Interviewer: The target is a TFIIB cyclin-like domain-containing protein from an unclassified Thermoproteus, possibly a single domain of it: MDAPGYILNTSIKVLESIDKRKIQGKNPRVVAGTIFYLVSNRYGLSYDKNNIAKRLNISKLSIRDTAVYLKKICKELR

The starting binder is an antibody Fv: VH: EVQLQQPGPVLVKPGPSVKISCKASGFTFKNAYYHWVKQSHGKSLEWIGLVNSANGKTYYNQQFKGKATLTVDTSSSTAYMDLNSLTSEDSAVYYCTRFDYGPGLTAVWGTGTTVTVSS VL: QIVLTQSPALMAASPGEKVTITCSVSSSSLLGLLHWYQQKSETSPKPWIYGTSNLFSGVPVRFSGSGSGTSYSLTISSMEAEDAATYYCQQDDGRASTFGGGTKLEIK

The predicted pose of the binder on its target:
């Protein structure tokens, strides 16, 4: 997690805003990694899904699928 | 050093359009967000819109939709703003800014272009 | 539509005084970052503070920024003559932006 502090803080705000019932049962590392990926990309930071997946020991496919889901439930991530 | 070069003062008549350039030097043009900002004399800053230099995608302040058109030309490292249908209300200083988000945010402002629309 | 309201619009401070300028955001943007700019007459705004509390390079350490949600501030711990300027806040969410109306700070 070598991201700028101001981007990490934004990612934490996004995570805290999500209805916990809608992410219940999902892997917390996948949810957090996916939020970081989406927020970073909003600001043009090109963090690769492979790199994030490797750092968090999760699959790149999980990030892709979770990104689709999070965009459905959180309009601001779109 | 990193600079955004804008043209000097422009005097134009009501009705036609003006295209203002913003040439980036001292850094790479790509992977940055180029914003445009209007400041009427003695007034606050108004955000016009942005263009993502990586893909040309634009987002506009609703008040400037139809008035301003933002483009980029990566081959010349230049962002452009076209203001159409000029009126005296368009007289202002127009700034371009380059935002590059990283460990520290880099924000560079152009020197501004004064547009005077004179009947 | 997000509105940034700066307070006060105009103020003066003597050398050595503590100065606080506020920026109220009409609604908190989930992805929004809050920045500050210093502008002196007839020049481009200068980036001053980014992401609420981070000073841009070259900004004196007497400046600080704080806030969260809908309430943010810029503070000068000890006013100096060179700090006389207009200060603007900006909310930036990577896709849209809004500026506050500015606070003109004068030296007594």

Where is the site?

Designer: It spans helix residues Y6, T10, K13, V14, S17, V39, R42, Y43, E76 and L77, and loop residues P4, L45 and R78. Target residues have no prefix, while H: and L: mark the binder's heavy and light chains, each numbered sequentially. Every structure and binding effect here is computed, not measured.

Interviewer: Each round edits the best design so far, the template. What does L:L30P + L:G32A do?

Designer: Predicted affinity increases, making this the template. In CDR-L1, proline keeps leucine's contacts with V14 and S17 and trades E76 for K13, while alanine only grazes Y43. Both may stiffen the loop, but neither can be credited alone.

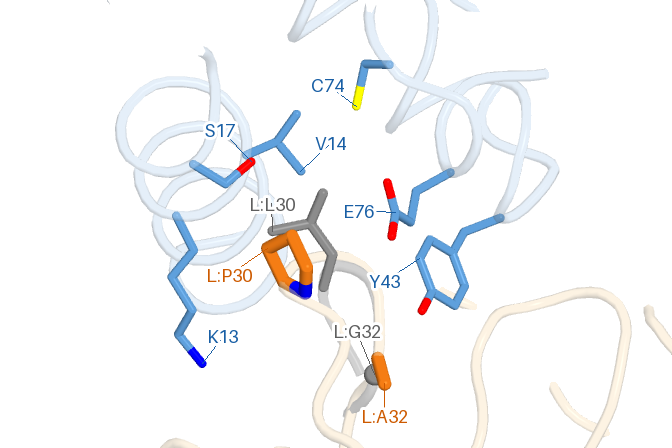
L:L30P + L:G32A near K13, V14, S17 and Y43, with old side chains gray, new ones orange and target residues blue. Dashes in these pictures mark polar contacts in a single prediction; some don't hold up in repeat predictions, and the text doesn't count them.

Interviewer: And H:Y33K + H:G104M?

Designer: The pair is predicted to be tolerated, without gain, so the template stays. In CDR-H1, lysine preserves tyrosine's hydrogen bond to the R42 backbone and its packing against Y43, but loses G44. Methionine, like glycine, hardly reaches Y6.

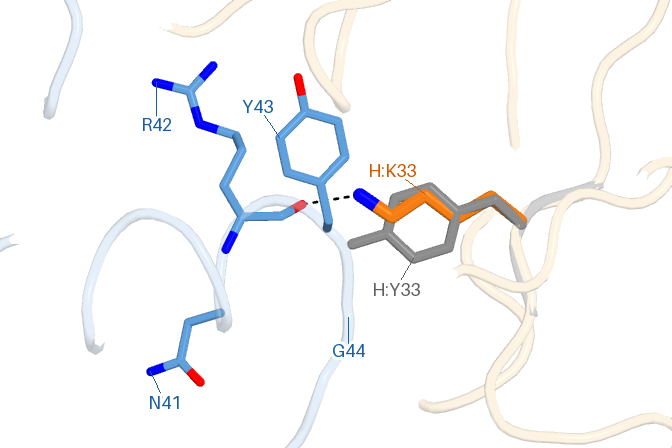
H:Y33K beside R42, Y43 and G44.

Interviewer: What about H:Y33Q + H:G104Y?

Designer: That is inferior by the score. Glutamine merely brushes R42, giving up the bonds to the R42 and G44 backbones, and the new tyrosine adds no real contact in compensation.

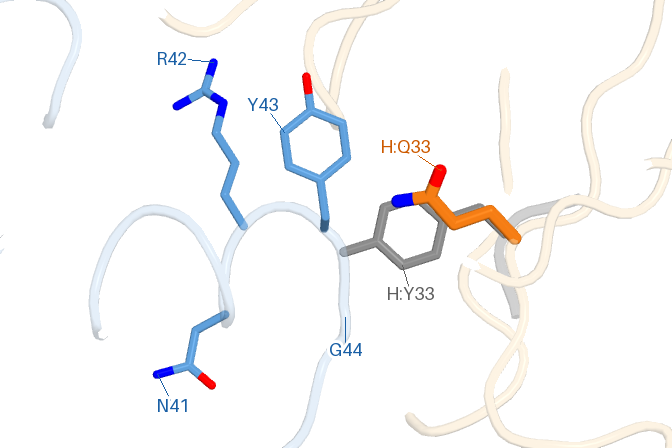
H:Y33Q beside R42, Y43 and G44.

Interviewer: How does L:Y50N + L:R95Q fare?

Designer: Predicted affinity decreases sharply. Glutamine replaces a like-charge encounter with R42 by a hydrogen bond, which looks harmless. The likelier cost is at framework position L:50, where the ring resting on Y6 disappears, though this round cannot separate the edits.

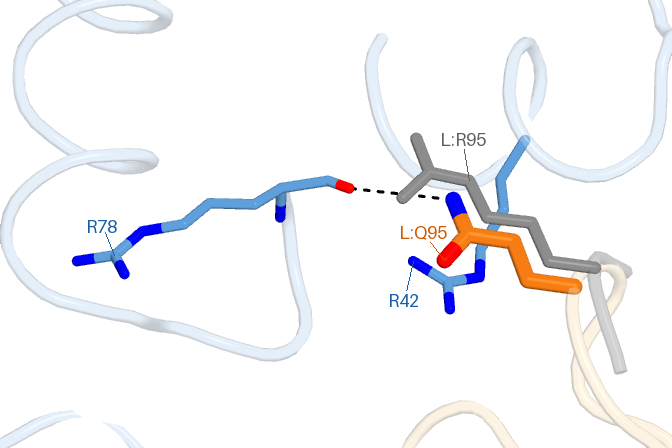
L:R95Q with R42 and R78.

Interviewer: And H:Y101E + H:G102V, in CDR-H3?

Designer: The modelled interface deteriorates badly. Tyrosine's packing on Y43 and glycine's backbone hydrogen bond to Y6 both vanish. A charged glutamate probably suits this aromatic patch poorly.

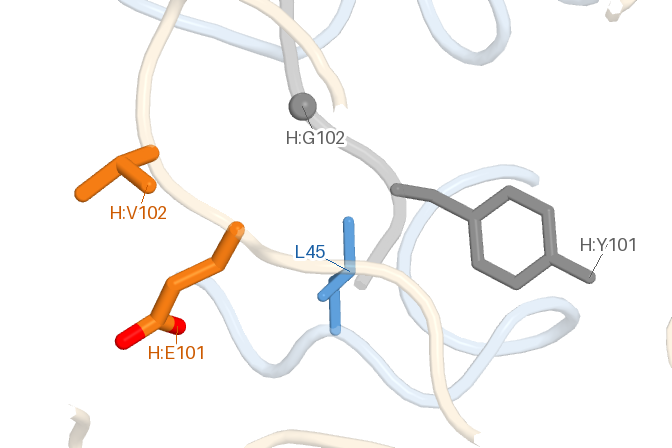
H:Y101E + H:G102V near L45, with the old binder laid onto the new pose.

Interviewer: What comes of H:Y33K + H:A107V?

Designer: It is predicted to be advantageous, and both edits enter the template. Lysine keeps only tyrosine's bond to the R42 backbone, and position H:107 has no lasting target contact before or after. The contacts do not explain the gain.

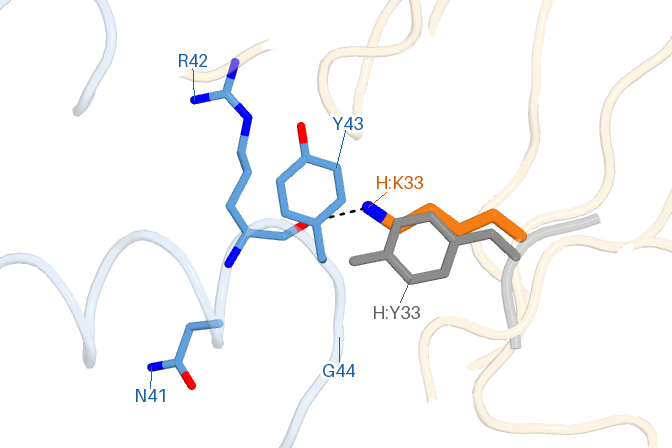
H:Y33K with N41, R42, Y43 and G44.

Interviewer: What about L:A32P + L:L33R?

Designer: Predicted affinity decreases steeply, and the binder can no longer be placed reliably. Leucine lies against Y6 and Y43 in the template. Arginine may force a charge between them, or proline may distort the loop, but the new contacts are unknown.

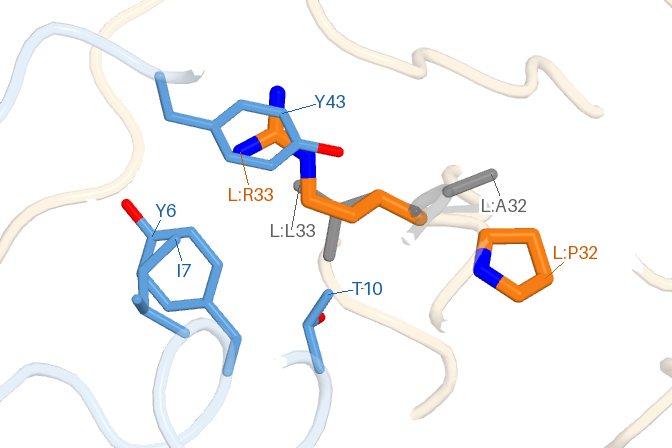
L:A32P + L:L33R laid onto the earlier design's pose, near Y6, T10 and Y43.

Interviewer: And H:Y101W + H:G102H?

Designer: The result is far inferior by the score. Tryptophan keeps Y43, packs on Y6 and takes over the backbone bond to it, while histidine meets L45. These contacts leave the loss unexplained, although extra bulk may strain the loop.

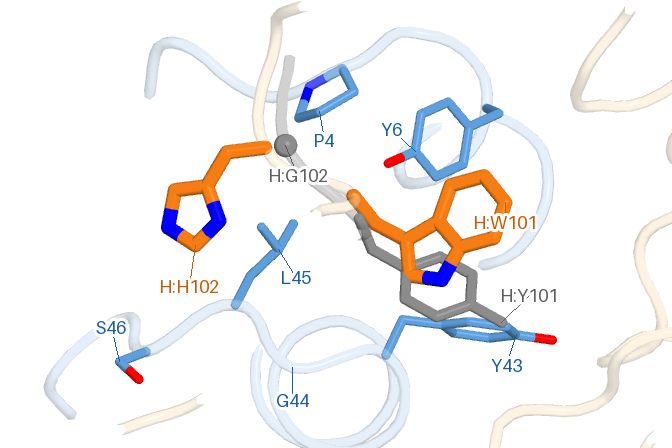
H:Y101W + H:G102H among Y6, Y43 and L45.

Interviewer: What happens with L:L33V + L:Y50R?

Designer: It is predicted to be very damaging. The shorter valine scarcely reaches Y6 and Y43, and arginine loses tyrosine's hold on Y6. Both edits appear to uncover the target's aromatic rings.

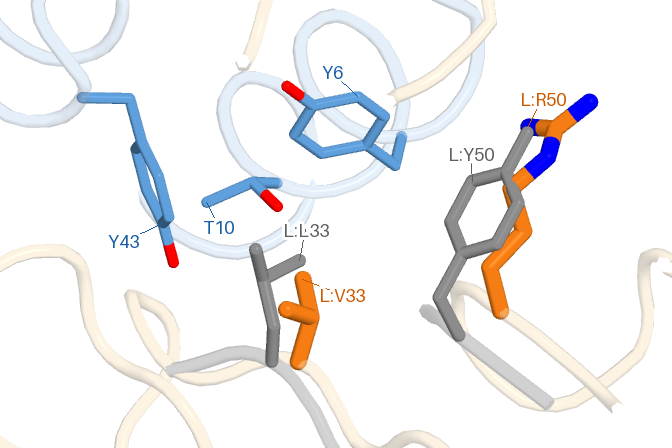
L:L33V + L:Y50R near Y6, T10 and Y43.

Interviewer: And H:Y101W + L:D93I?

Designer: The modelled interface deteriorates markedly. Tryptophan extends from Y43 to Y6 and L45, but isoleucine, in CDR-L3, forfeits aspartate's salt bridge and backbone hydrogen bond with R42. Losing that charge pairing is a plausible cause, though tryptophan may contribute.

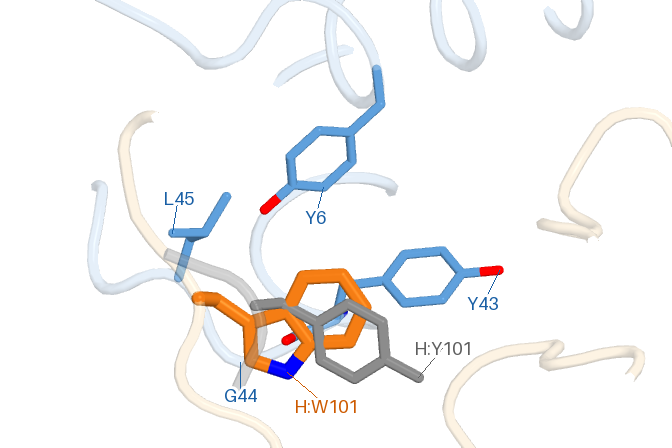
H:Y101W with Y6, Y43 and L45.

Interviewer: How about H:S53T + L:S29Y?

Designer: Predicted affinity increases, and this becomes the template. Tyrosine lies against E76, which serine only skimmed. Backbone hydrogen bonds also appear from L:P30 to T10 and from L:L31 to T10 and E76, suggesting a better seated loop. Position H:53 stays off the target, but an indirect effect remains possible.

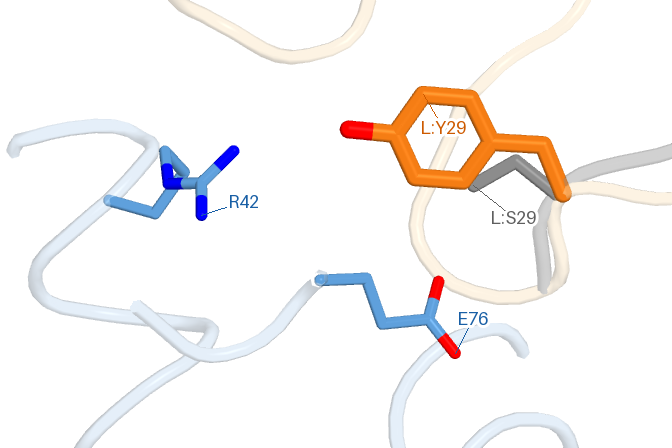
L:S29Y near R42 and E76.

Interviewer: What does H:K33R + H:G104E do?

Designer: This pair is predicted to be severely damaging. Arginine rests on Y43 instead of bonding to the R42 backbone, and glutamate remains at the fringe of Y6. H:L105 also comes off Y6, and CDR-L1 loses its bonds to T10, so the disturbance seems to spread.

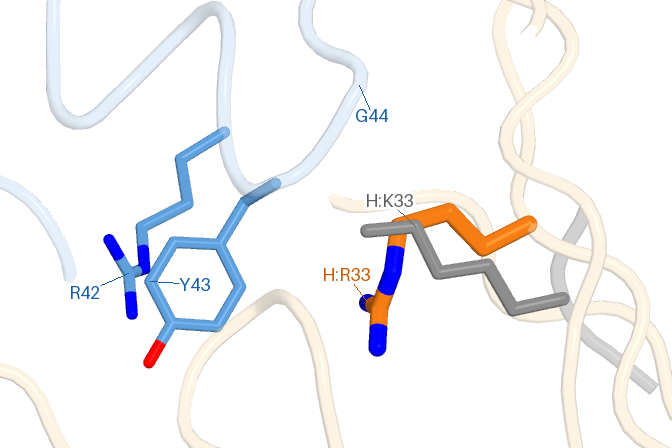
H:K33R beside R42, Y43 and G44.

Interviewer: And L:P30L + L:R95K?

Designer: By the score, it is much inferior. Leucine regains E76 but leaves K13, V14 and the T10 bond, and neighbouring L:L31 loosens too. Lysine keeps the like charge near R42 while losing arginine's bond to the R78 backbone. Either edit could be costly.

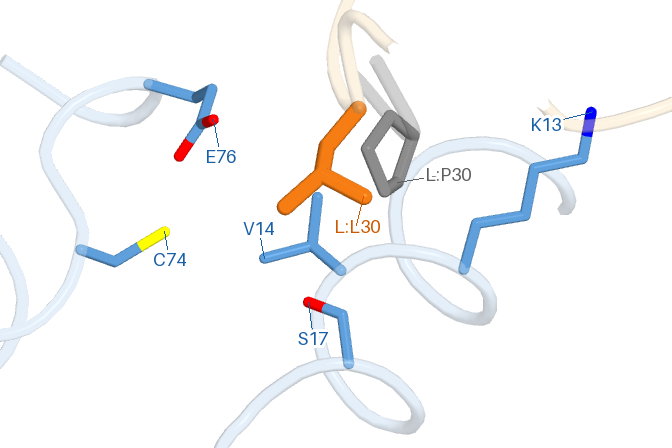
L:P30L with K13, V14, S17 and E76.

Interviewer: What about H:F29S + H:G102S?

Designer: Predicted affinity is about unchanged, so the template stands. Position H:29 is off the interface either way. Serine at H:102 touches L45, and the backbone bond to Y6 shifts to H:Y101, which may compensate.

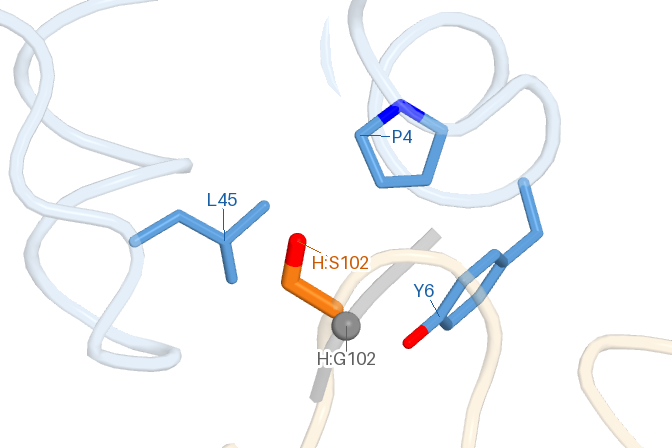
H:G102S near P4, Y6 and L45.

Interviewer: And H:Y101N + L:L31H?

Designer: There is a large decrease in predicted affinity. Asparagine still meets Y43 and bonds to Y6, but histidine loses leucine's packing on V14, V39 and Y43 and its backbone bonds to T10 and E76. A polar ring probably fits that greasy recess poorly.

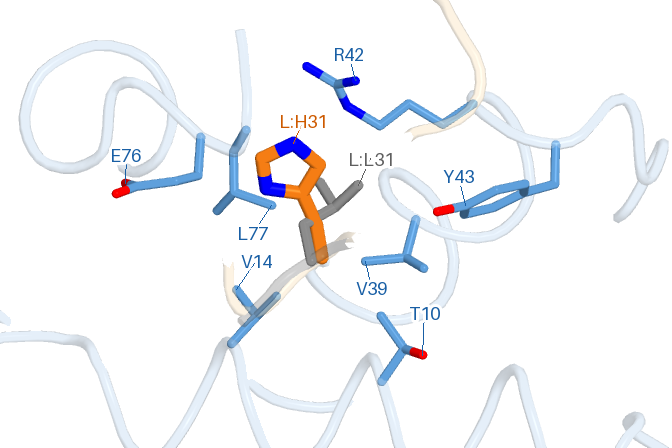
L:L31H among T10, V14, V39, Y43 and E76.

Interviewer: How does H:Y101F + H:G104L fare?

Designer: The modelled interface deteriorates greatly. Phenylalanine sits on Y6 rather than Y43, leucine finds no stable contact, H:L105 leaves Y6, and the CDR-L1 bonds to T10 go. The missing hydroxyl or the added bulk may rearrange CDR-H3.

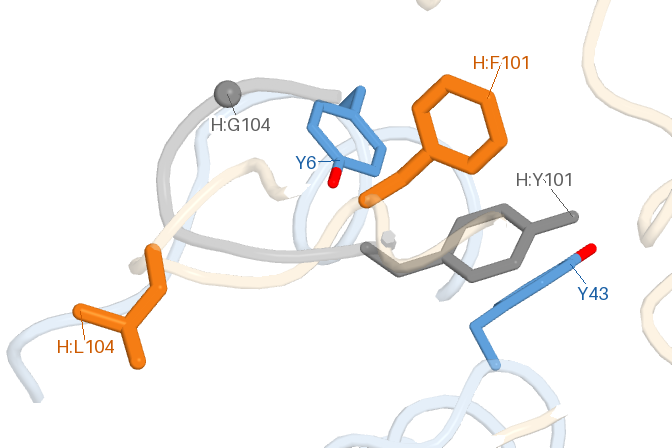
H:Y101F + H:G104L beside Y6 and Y43.

Interviewer: Which design is best overall?

Designer: The one carrying H:Y33K + H:S53T + H:A107V + L:S29Y + L:L30P + L:G32A. It has a confidently predicted interface and is far superior to the start by the score: VH: EVQLQQPGPVLVKPGPSVKISCKASGFTFKNAKYHWVKQSHGKSLEWIGLVNTANGKTYYNQQFKGKATLTVDTSSSTAYMDLNSLTSEDSAVYYCTRFDYGPGLTVVWGTGTTVTVSS VL: QIVLTQSPALMAASPGEKVTITCSVSSSYPLALLHWYQQKSETSPKPWIYGTSNLFSGVPVRFSGSGSGTSYSLTISSMEAEDAATYYCQQDDGRASTFGGGTKLEIK

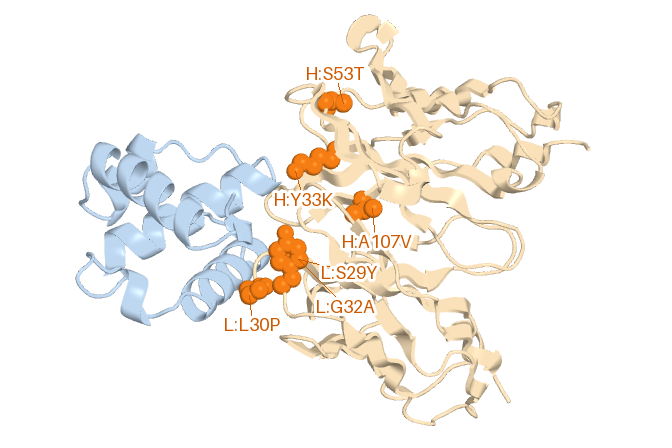
The whole final complex, target pale blue and binder pale orange, with side chains that differ from the start as orange spheres.

Interviewer: So what does this target want from a binder?

Designer: The edits come in pairs, so individual preferences are inferences. The predictions favor nonpolar and aromatic cover for Y6 and Y43, supplied by L:L33, L:Y50, H:Y101 and H:L105. They favor a closely seated CDR-L1, with L:Y29 on E76, L:P30 against K13, V14 and S17, and L:L31 reaching V14 and V39. Around R42 they favor polar partners: acidic L:D93 for its charge and H:K33 for its backbone, where tyrosine also serves. Nearby, L:D92 bonds through its backbone to Y43, and L:R95 reaches the R78 backbone.

They also favor keeping H:102 small, as glycine or serine. The changes they suggest avoiding are charged, polar or shorter replacements for the light chain residues covering the target's tyrosines, loss of the R42 salt bridge, and substitution of H:Y101, since every pair that alters it fares far worse, even with another aromatic ring.